Biochemist: We have a nanobody directed at a Sphingomonas histidine kinase, possibly just one domain of it.

Target: MIRQDSIECPCVEAVYAKELSHRAANALQQAIAAVHLSKRGAVDLDDVMVRLHATAALHHVLRRSSGGLVNAADEINDVCAASVAAAGAGDNVTIAVDLDAVLADRAVVRPVLMMVAELVSNAVRHAFPNNTGTVYLEMRHSGMTTFVVVEDDGVCGGWHRPGGQGGDIIDGLARSAGGRVVRSLTPGGSSRVEVILPSLAVAAASPVGHA

Starting binder: QVQLQESGGGLVMTGGSLRLSCAVSGRDLDGDFVAWFRQAPGKEREFVSGMYWLSSRKYSADSVKDRFTISRDKTKNTVYLQMNSLKPEDTAVYYCAAVETEDLPDLDDWKELFYWGQGTQVTVSS

Here is the predicted structure of the unmutated complex.
């Protein structure tokens, strides 16, 4: 833990906690608005309840304790499933997941979980208006670098919208974790977002054990 | 000095198969998109198949996607193109290429950003 007493230096944990709090506050405001609309008959209360449960589930997954060693792939799978449920995409969006198993400290994994939640939610919302699509989520560990990639299969116009908060959150979390974000189109014309991070893997118990 | 060296081209009958290889030296491919292009006489170079080095996702031109498969061997730093059910229209010089994923935008001049091999001739006779 680095101590910098004279100048506030936001660590990744602080950025994560701030963004989690913002997501919760926004969800509450949206829920309050939805309840008011339901009382006027403008939306179905059952739909409001479904959205509230999915939002609570996603928040619960993102809040999980920051201590201990975890398989990062399992944590990311949980966030991906919760994000799909919270987005309400139903059967119209297919999620294809391919994640290297990486033993990591949960505290190091948590900013990745928030980034995955944003990326998957954005991709699902992008595909949802068109009712069909596949979102690909991959994670690879190679050398001193971990790559996390989210790609959709070709609904036009970039799933990343101007003025959206998701893009800024992802860039901020990546920078705080010592990484960066690359946005591009694939040769097939689909949107691809690649998050490049220092390796998530804990150094295995001293490599001396296998030399 | 980055070098891409293709091999495996040759003459083959319609319906036959070939496997092209491309050994890459002088470059770490972890951040790259790798691809095969081809150029028939009098035509412009065209994309055949590609993949991000670290990804399982593969991309192919519609004309070949059921017949050609790109792959790679990370330990040999080598890209492959398995070509099945070859047709006379597949006759071309095949080029291996690599580029950083950051440099793979939708710009018209992206071909100038690739590192290219020398090419290997594939000829499919009827």
């Amino acid at each position: 833990m680095i101590r910098q007493d004279s100048i506030e230096c936001p660590c990744v944990e602080a950025v994560y906690a701030k963004e989690l709090s913002h997501r919760a506050a926004n969800a509450l405001q949206q829920a309050i608005a939805a309840v008011h609309l339901s009382k006027r008959g403008a939306v179905d209360l059952d739909d409001v309840m479904v959205r509230l449960h999915a939002t609570a589930a996603l928040h619960h997954v993102l809040r999980r304790s920051s201590g201990g060693l975890v398989n990062a792939a399992d944590e990311i799978n949980d966030v991906c499933a919760a994000s799909v449920a919270a987005a309400g995409a139903g059967d119209n969006v297919t999620i294809a997941v391919d994640l290297d198993a990486v033993l990591a400290d949960r505290a190091v994994v948590r900013p990745v979980l928030m980034m995955v939640a944003e990326l998957v939610s954005n991709a699902v919302r992008h595909a949802f208006p068109n009712n069909t699509g596949t979102v690909y989520l991959e994670m690879r560990h190679s050398g001193m670098t971990t790559f996390v990639v989210v790609e959709d299969d070709g609904v036009c116009g970039g799933w990343h919208r101007p003025g959206g908060q998701g893009g800024d959150i992802i860039d901020g979390l990546a920078r705080s974790a010592g990484g960066r974000v690359v946005r591009s189109l694939t040769p097939g014309g689909s949107s691809r977002v690649e998050v490049i991070l220092p390796s998530l893997a804990v150094a295995a118990a001293s490599p001396v054990g296998h030399a | 000095q980055v070098q891409l060296q293709e091999s495996g081209g040759g003459l083959v009958m319609t319906g036959g198969s070939l496997r092209l290889s491309c050994a890459v030296s002088g470059r770490d491919l972890d951040g790259d998109f790798v691809a095969w292009f081809r150029q028939a006489p009098g035509k412009e170079r065209e994309f055949v198949s590609g993949m991000y080095w670290l990804s399982s996702r593969k991309y192919s031109a519609d004309s070949v996607k059921d017949r050609f498969t790109i792959s790679r061997d990370k330990t040999k730093n080598t890209v492959y193109l398995q070509m099945n059910s070859l047709k006379p229209e597949d006759t071309a010089v095949y080029y291996c290429a690599a580029v950083e994923t950051e440099d793979l935008p939708d710009l018209d001049d992206w071909k100038e950003l690739f590192y290219w091999g020398q090419g290997t001739q594939v000829t499919v006779s009827s």

How does it sit?

Structural biologist: All the structures and binding effects here are computed, not measured. Numbering runs sequentially along each chain. The nanobody lies against the target's strands, mainly through CDR2. Binder S55 and S56 hydrogen-bond to target E138, R57 and Y59 engage target E151, and Y52 rests on target R192. In CDR1, D30 reaches target S142; in CDR3, E102 pairs with target R180.

Biochemist: Each trial changes the best binder so far, the parent. What about T101R with P105T?

Structural biologist: In CDR3, T101 grazes target R192 and E194, while P105 has no lasting contact. The variant is superior by the score and becomes the parent. R101 lies against target F147 and forms a salt bridge with E194, while T105 brushes target R183. The new charge pair may outweigh R101's closeness to the target's positive R192, but neither change is tested alone.

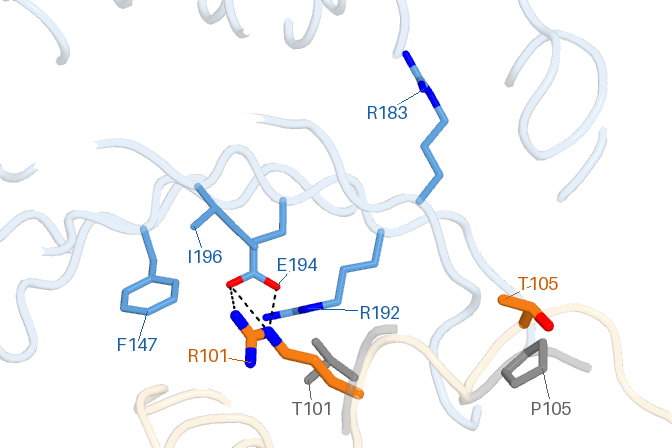
T101R and P105T near target F147, R183, R192 and E194, with old side chains gray, new ones orange and target residues blue. These views use one predicted model apiece and draw its polar contacts as dashes; the text follows the consensus of the predictions, so the two can differ.

Biochemist: And Y52Q, in CDR2?

Structural biologist: The tyrosine leans on target R192. Glutamine is far inferior by the score, and the parent stays. No reliable pose emerges, so I can't describe new contacts. An aromatic ring can lie flat against arginine's charged group, and glutamine probably cannot replace that surface.

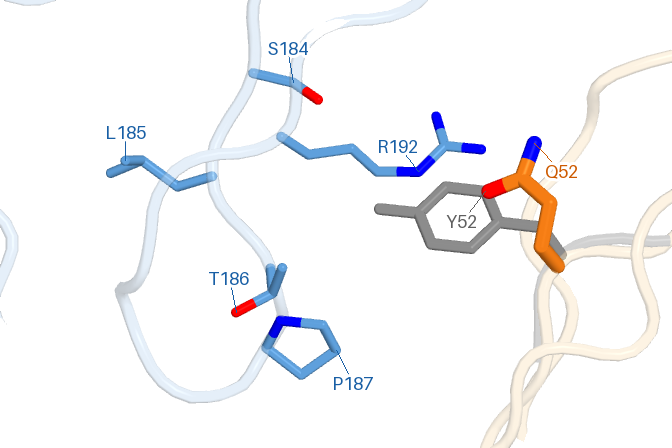
Y52Q overlaid on the parent's pose, near target S184, P187 and R192.

Biochemist: What happens with D30Q and R57F?

Structural biologist: D30 hydrogen-bonds to target S142. R57 hydrogen-bonds to target Y136 and forms a salt bridge with E151. By the score, this pair is inferior. Q30 only skims S142, while F57 lies against target Y136, L137 and E138. The ring's packing probably fails to repay the lost polar bonds.

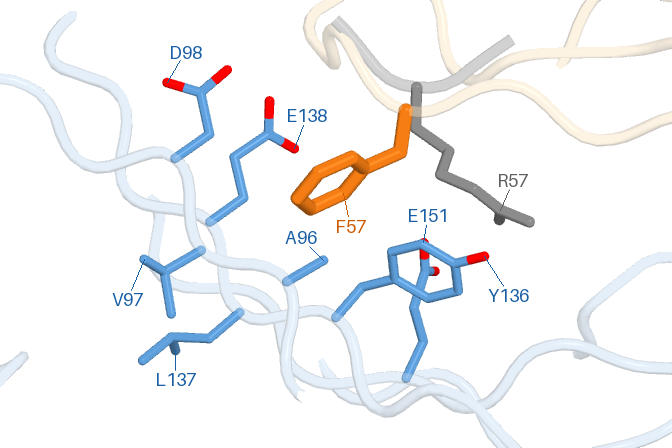
R57F beside target Y136, L137, E138 and E151.

Biochemist: How about L54M with Y59V?

Structural biologist: Within CDR2, L54 touches target S142 and F147; Y59 hydrogen-bonds to target E151 and covers T186 and P187. The result is inferior by the score. M54 keeps only F147 and V59 only P187, although binder Y52 gains a hydrogen bond to target S184. Valine lacks tyrosine's reach and hydroxyl, which may explain part of the decline.

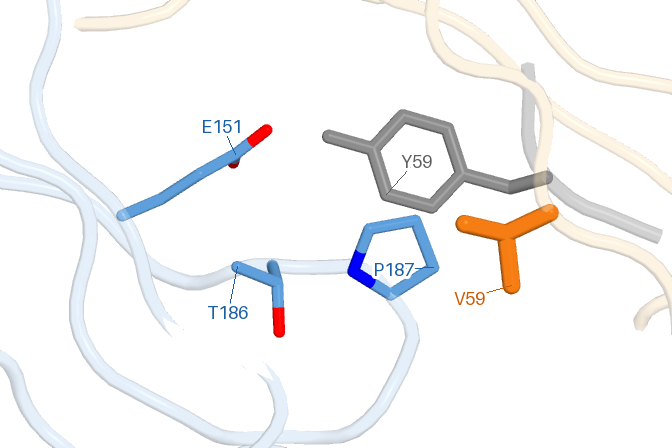
Y59V with target E151, T186 and P187.

Biochemist: What do G31F and D108A do?

Structural biologist: Neither G31 in CDR1 nor D108 in CDR3 consistently touches the target. This design is superior by the score, so both changes carry forward. F31 settles against target T145 and F147, and binder E102 gains contact with target I196. A108 makes no lasting contact. Covering an exposed aromatic patch is a plausible benefit, though removing the aspartate could also matter.

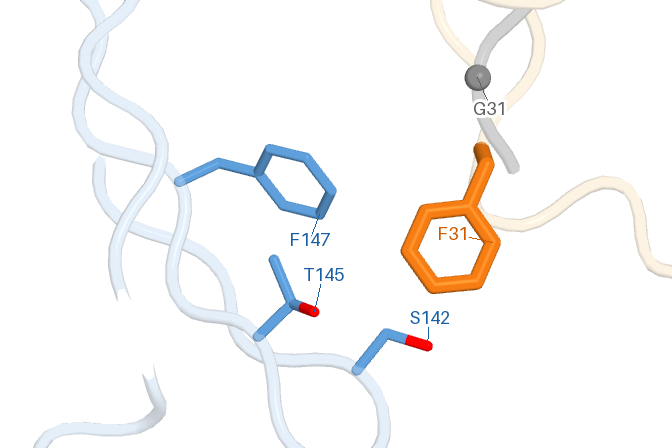
G31F beside target S142, T145 and F147.

Biochemist: And F31Q together with E102D?

Structural biologist: F31 covers that patch, while E102 pairs with target R180 and touches V182 and I196. The variant is far inferior by the score. Both new residues bond to R180, but their predecessors' packing disappears, as does a backbone hydrogen bond between binder T105 and target L185. Keeping the salt bridge seems insufficient without the surrounding fit.

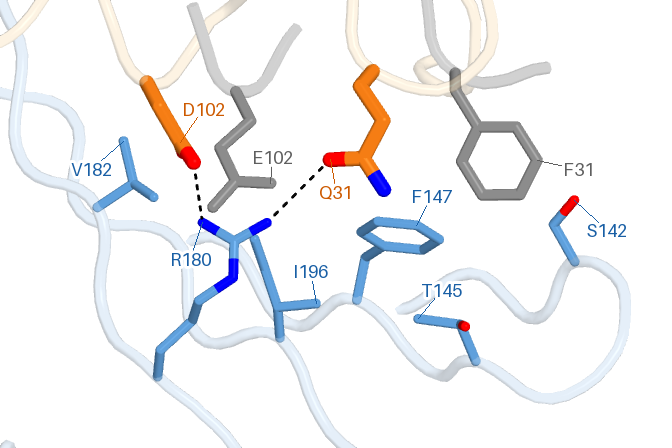
F31Q and E102D among target T145, F147, R180, V182 and I196.

Biochemist: What about T105Y alone?

Structural biologist: T105 makes that backbone bond to target L185. Tyrosine proves inferior by the score. It rests on target R183 and S184, but the bond is gone and binder L107 leaves target P187. The larger side chain probably displaces the loop, showing how even a backbone contact can depend on side-chain size.

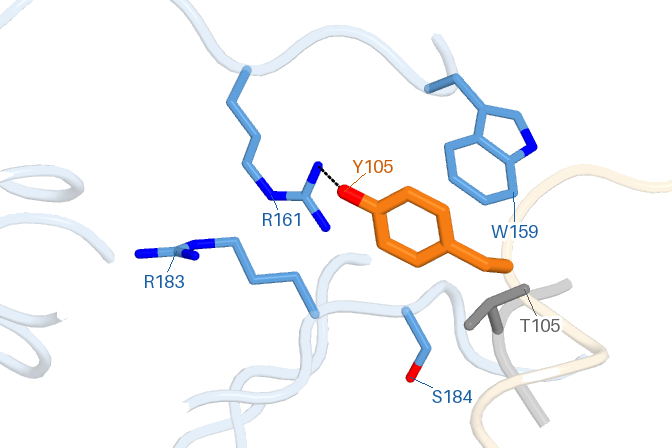
T105Y near target W159, R161, R183 and S184.

Biochemist: How does D30L with E102Y fare?

Structural biologist: These acidic residues bond to target S142 and R180, respectively. Replacing them is inferior by the score. The binder shifts, L30 meets target F147, and Y102 only grazes target V182, R183 and S184. Both polar links and T105's backbone bond vanish, apparently with too little packing in return.

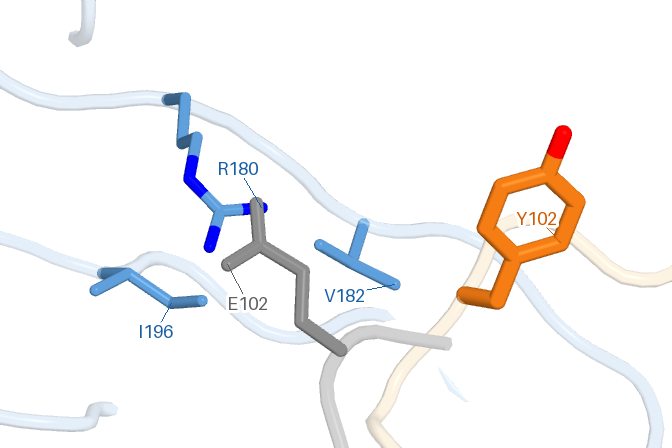
E102Y with target R180, V182 and I196.

Biochemist: And E100P, in CDR3?

Structural biologist: E100 has no regular partner on the target. By the score, proline is inferior. It finds no partner either, and binder D30, L54 and E102 each lose some packing. Proline restricts the backbone, so altered loop shape is possible, but direct contacts don't explain this.

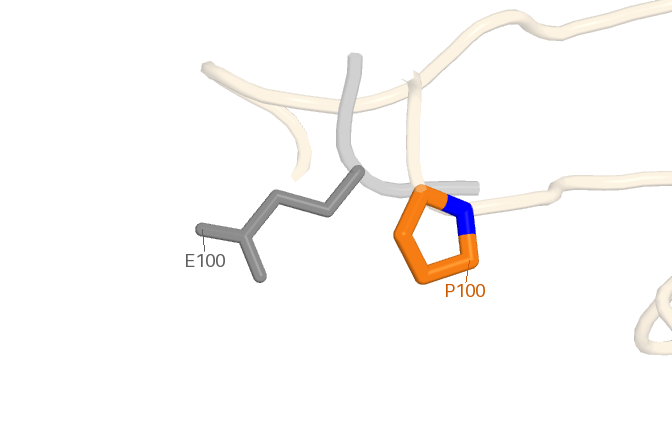
E100P, with no target residue close enough to draw.

Biochemist: What about F33Y with Y52F?

Structural biologist: F33 in CDR1 touches target P187, and in this parent Y52 both rests on and hydrogen-bonds to target R192. The combination is inferior by the score. Both rings keep their partners, but the hydrogen bond to R192 goes, along with T105's backbone bond. Y52's hydroxyl may matter, although F33Y could share responsibility.

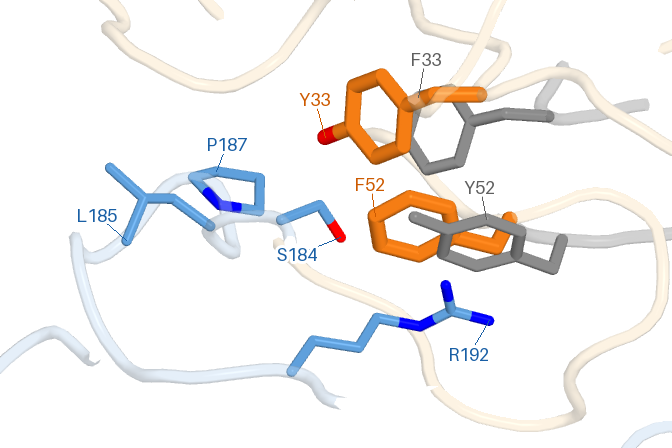
F33Y and Y52F near target S184, L185, P187 and R192.

Biochemist: What comes of S55Y and E102W?

Structural biologist: S55 hydrogen-bonds to target E138, and E102 pairs with target R180. The variant is about level by the score, so the parent is retained. In a shifted pose, Y55 spreads across target E138, R140, F147 and V149, W102 meets target F147 and V182, and both hydrogen-bond to target E194. These gains seem to offset the lost polar links, including T105's backbone bond, without exceeding them.

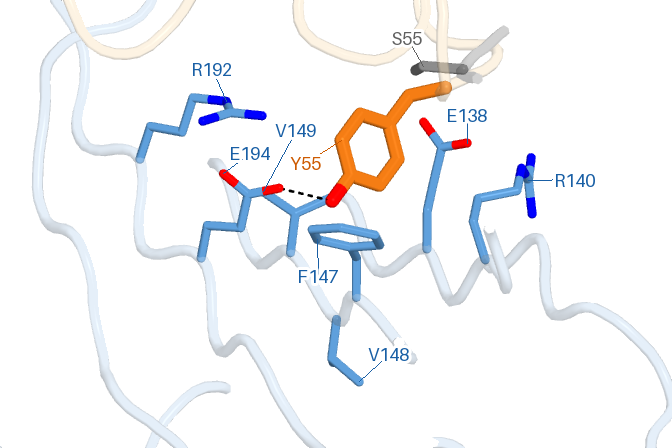
S55Y among target E138, R140, F147, V149 and E194.

Biochemist: And F114A?

Structural biologist: F114 lies late in CDR3, without sustained target contact. Alanine is inferior by the score. It also stays off the target, while D30's packing and T105's backbone bond are lost. The ring may support the loop from within, though the interface contacts cannot establish that.

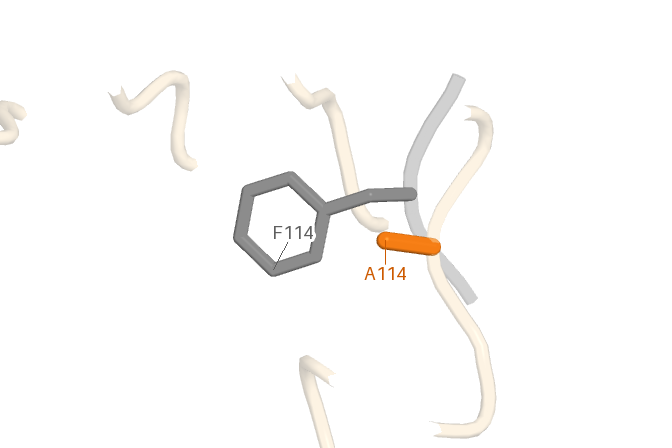
F114A, with no target residue within drawing distance.

Biochemist: How about Y52K with L54D?

Structural biologist: Y52 engages target R192, while L54 lies against target R140 and makes a backbone hydrogen bond to it. By the score this design is far inferior, and its placement is too uncertain to read contacts. Lysine could repel R192, and aspartate removes a nonpolar surface, but both explanations are conjecture.

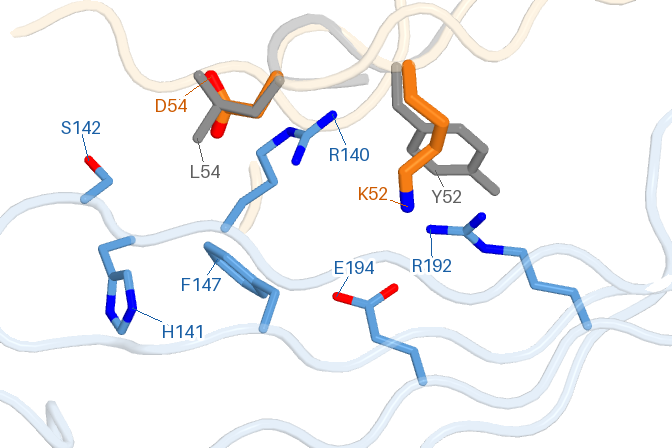
Y52K and L54D overlaid on the parent's pose, near target R140, F147 and R192.

Biochemist: And Y52R with L54H?

Structural biologist: The old partners are again target R192 and R140. This too is far inferior by the score. The pose moves, R52 presses against the similarly charged R192, and H54 hardly reaches R140. Binder D106 gains a salt bridge with target R183, but CDR1 loses its hold on target S142 and F147. Repulsion may contribute, though neutral glutamine's result suggests that losing the ring is costly in itself.

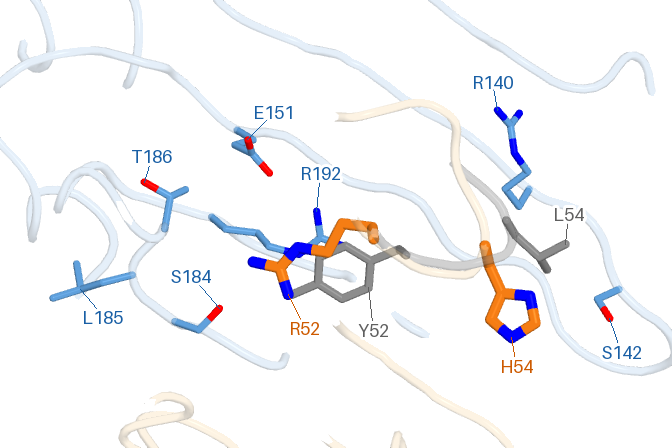
Y52R and L54H near target R140, S142, E151 and R192.

Biochemist: What happens with D30A and L107T?

Structural biologist: D30 bonds to target S142, and L107 in CDR3 rests on target P187. The pair is inferior by the score. Neither replacement maintains target contact, and T105's backbone bond disappears. Both smaller side chains probably fall short of their partners.

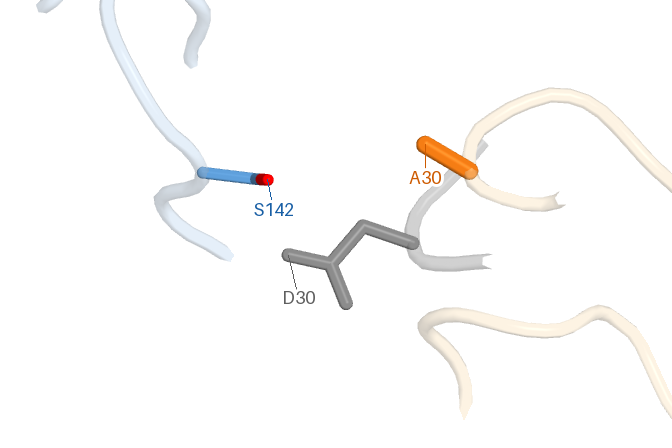
D30A beside target S142.

Biochemist: What about L113F?

Structural biologist: L113, in CDR3, makes no persistent target contact. Phenylalanine is superior by the score and is kept. F113 stays off the target too, but binder L107 gains a backbone hydrogen bond with target L185 and binder A108 meets target P187, while binder D30 and F33 lose some packing. The larger ring may help seat CDR3 along the target's strand.

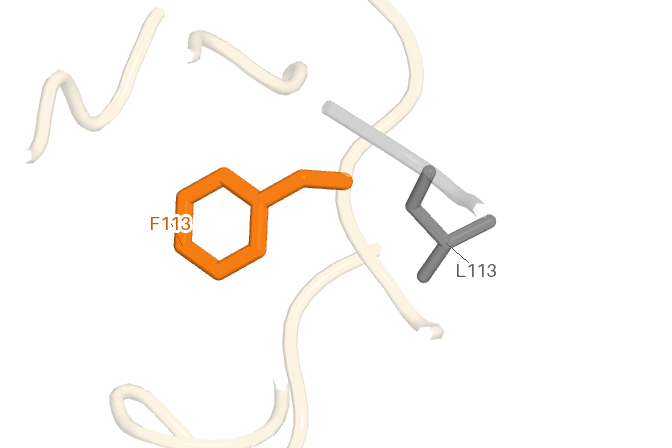
L113F, with no target residue near enough to show.

Biochemist: Which design is best overall?

Structural biologist: The one carrying G31F, T101R, P105T, D108A and L113F. It is far superior to the start by the score, and its interface is predicted with confidence.

Final binder: QVQLQESGGGLVMTGGSLRLSCAVSGRDLDFDFVAWFRQAPGKEREFVSGMYWLSSRKYSADSVKDRFTISRDKTKNTVYLQMNSLKPEDTAVYYCAAVEREDLTDLADWKEFFYWGQGTQVTVSS

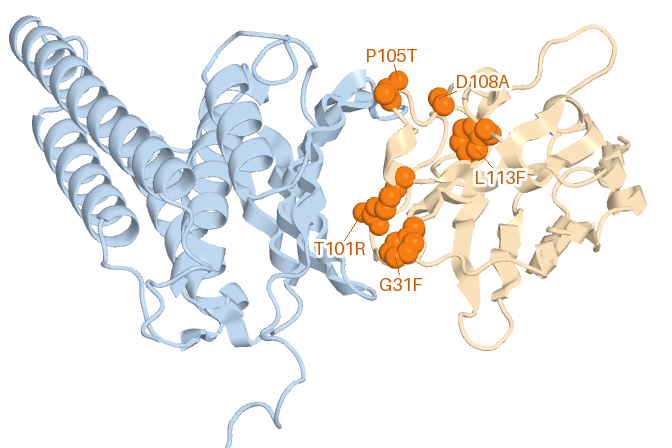
The final complex, with the target pale blue, the binder pale orange and side chains differing from the start as orange spheres.

Biochemist: So what does this target want from a binder?

Structural biologist: The predictions favor packing across its strands, supported by matched polar groups. In CDR2, that means tyrosine at 52 against target R192, leucine at 54 near target R140, and arginine at 57 and tyrosine at 59 for target E151. In CDR1, they favor aspartate at 30 for target S142 and an aromatic ring at 31 over target T145 and F147.

In CDR3, they favor arginine at 101 for target E194 and glutamate at 102 for target R180, although tryptophan there is tolerated alongside S55Y. Binder T105 and L107 bond through their backbones to target L185, A108 touches target P187, and phenylalanines at 113 and 114 may brace the loop. Many of these preferences come from paired changes, so individual contributions remain uncertain.

The predictions argue against removing the ring at 52 or 114, putting a bulky ring at 105 or proline at 100, and giving up polar bonds for only modest packing.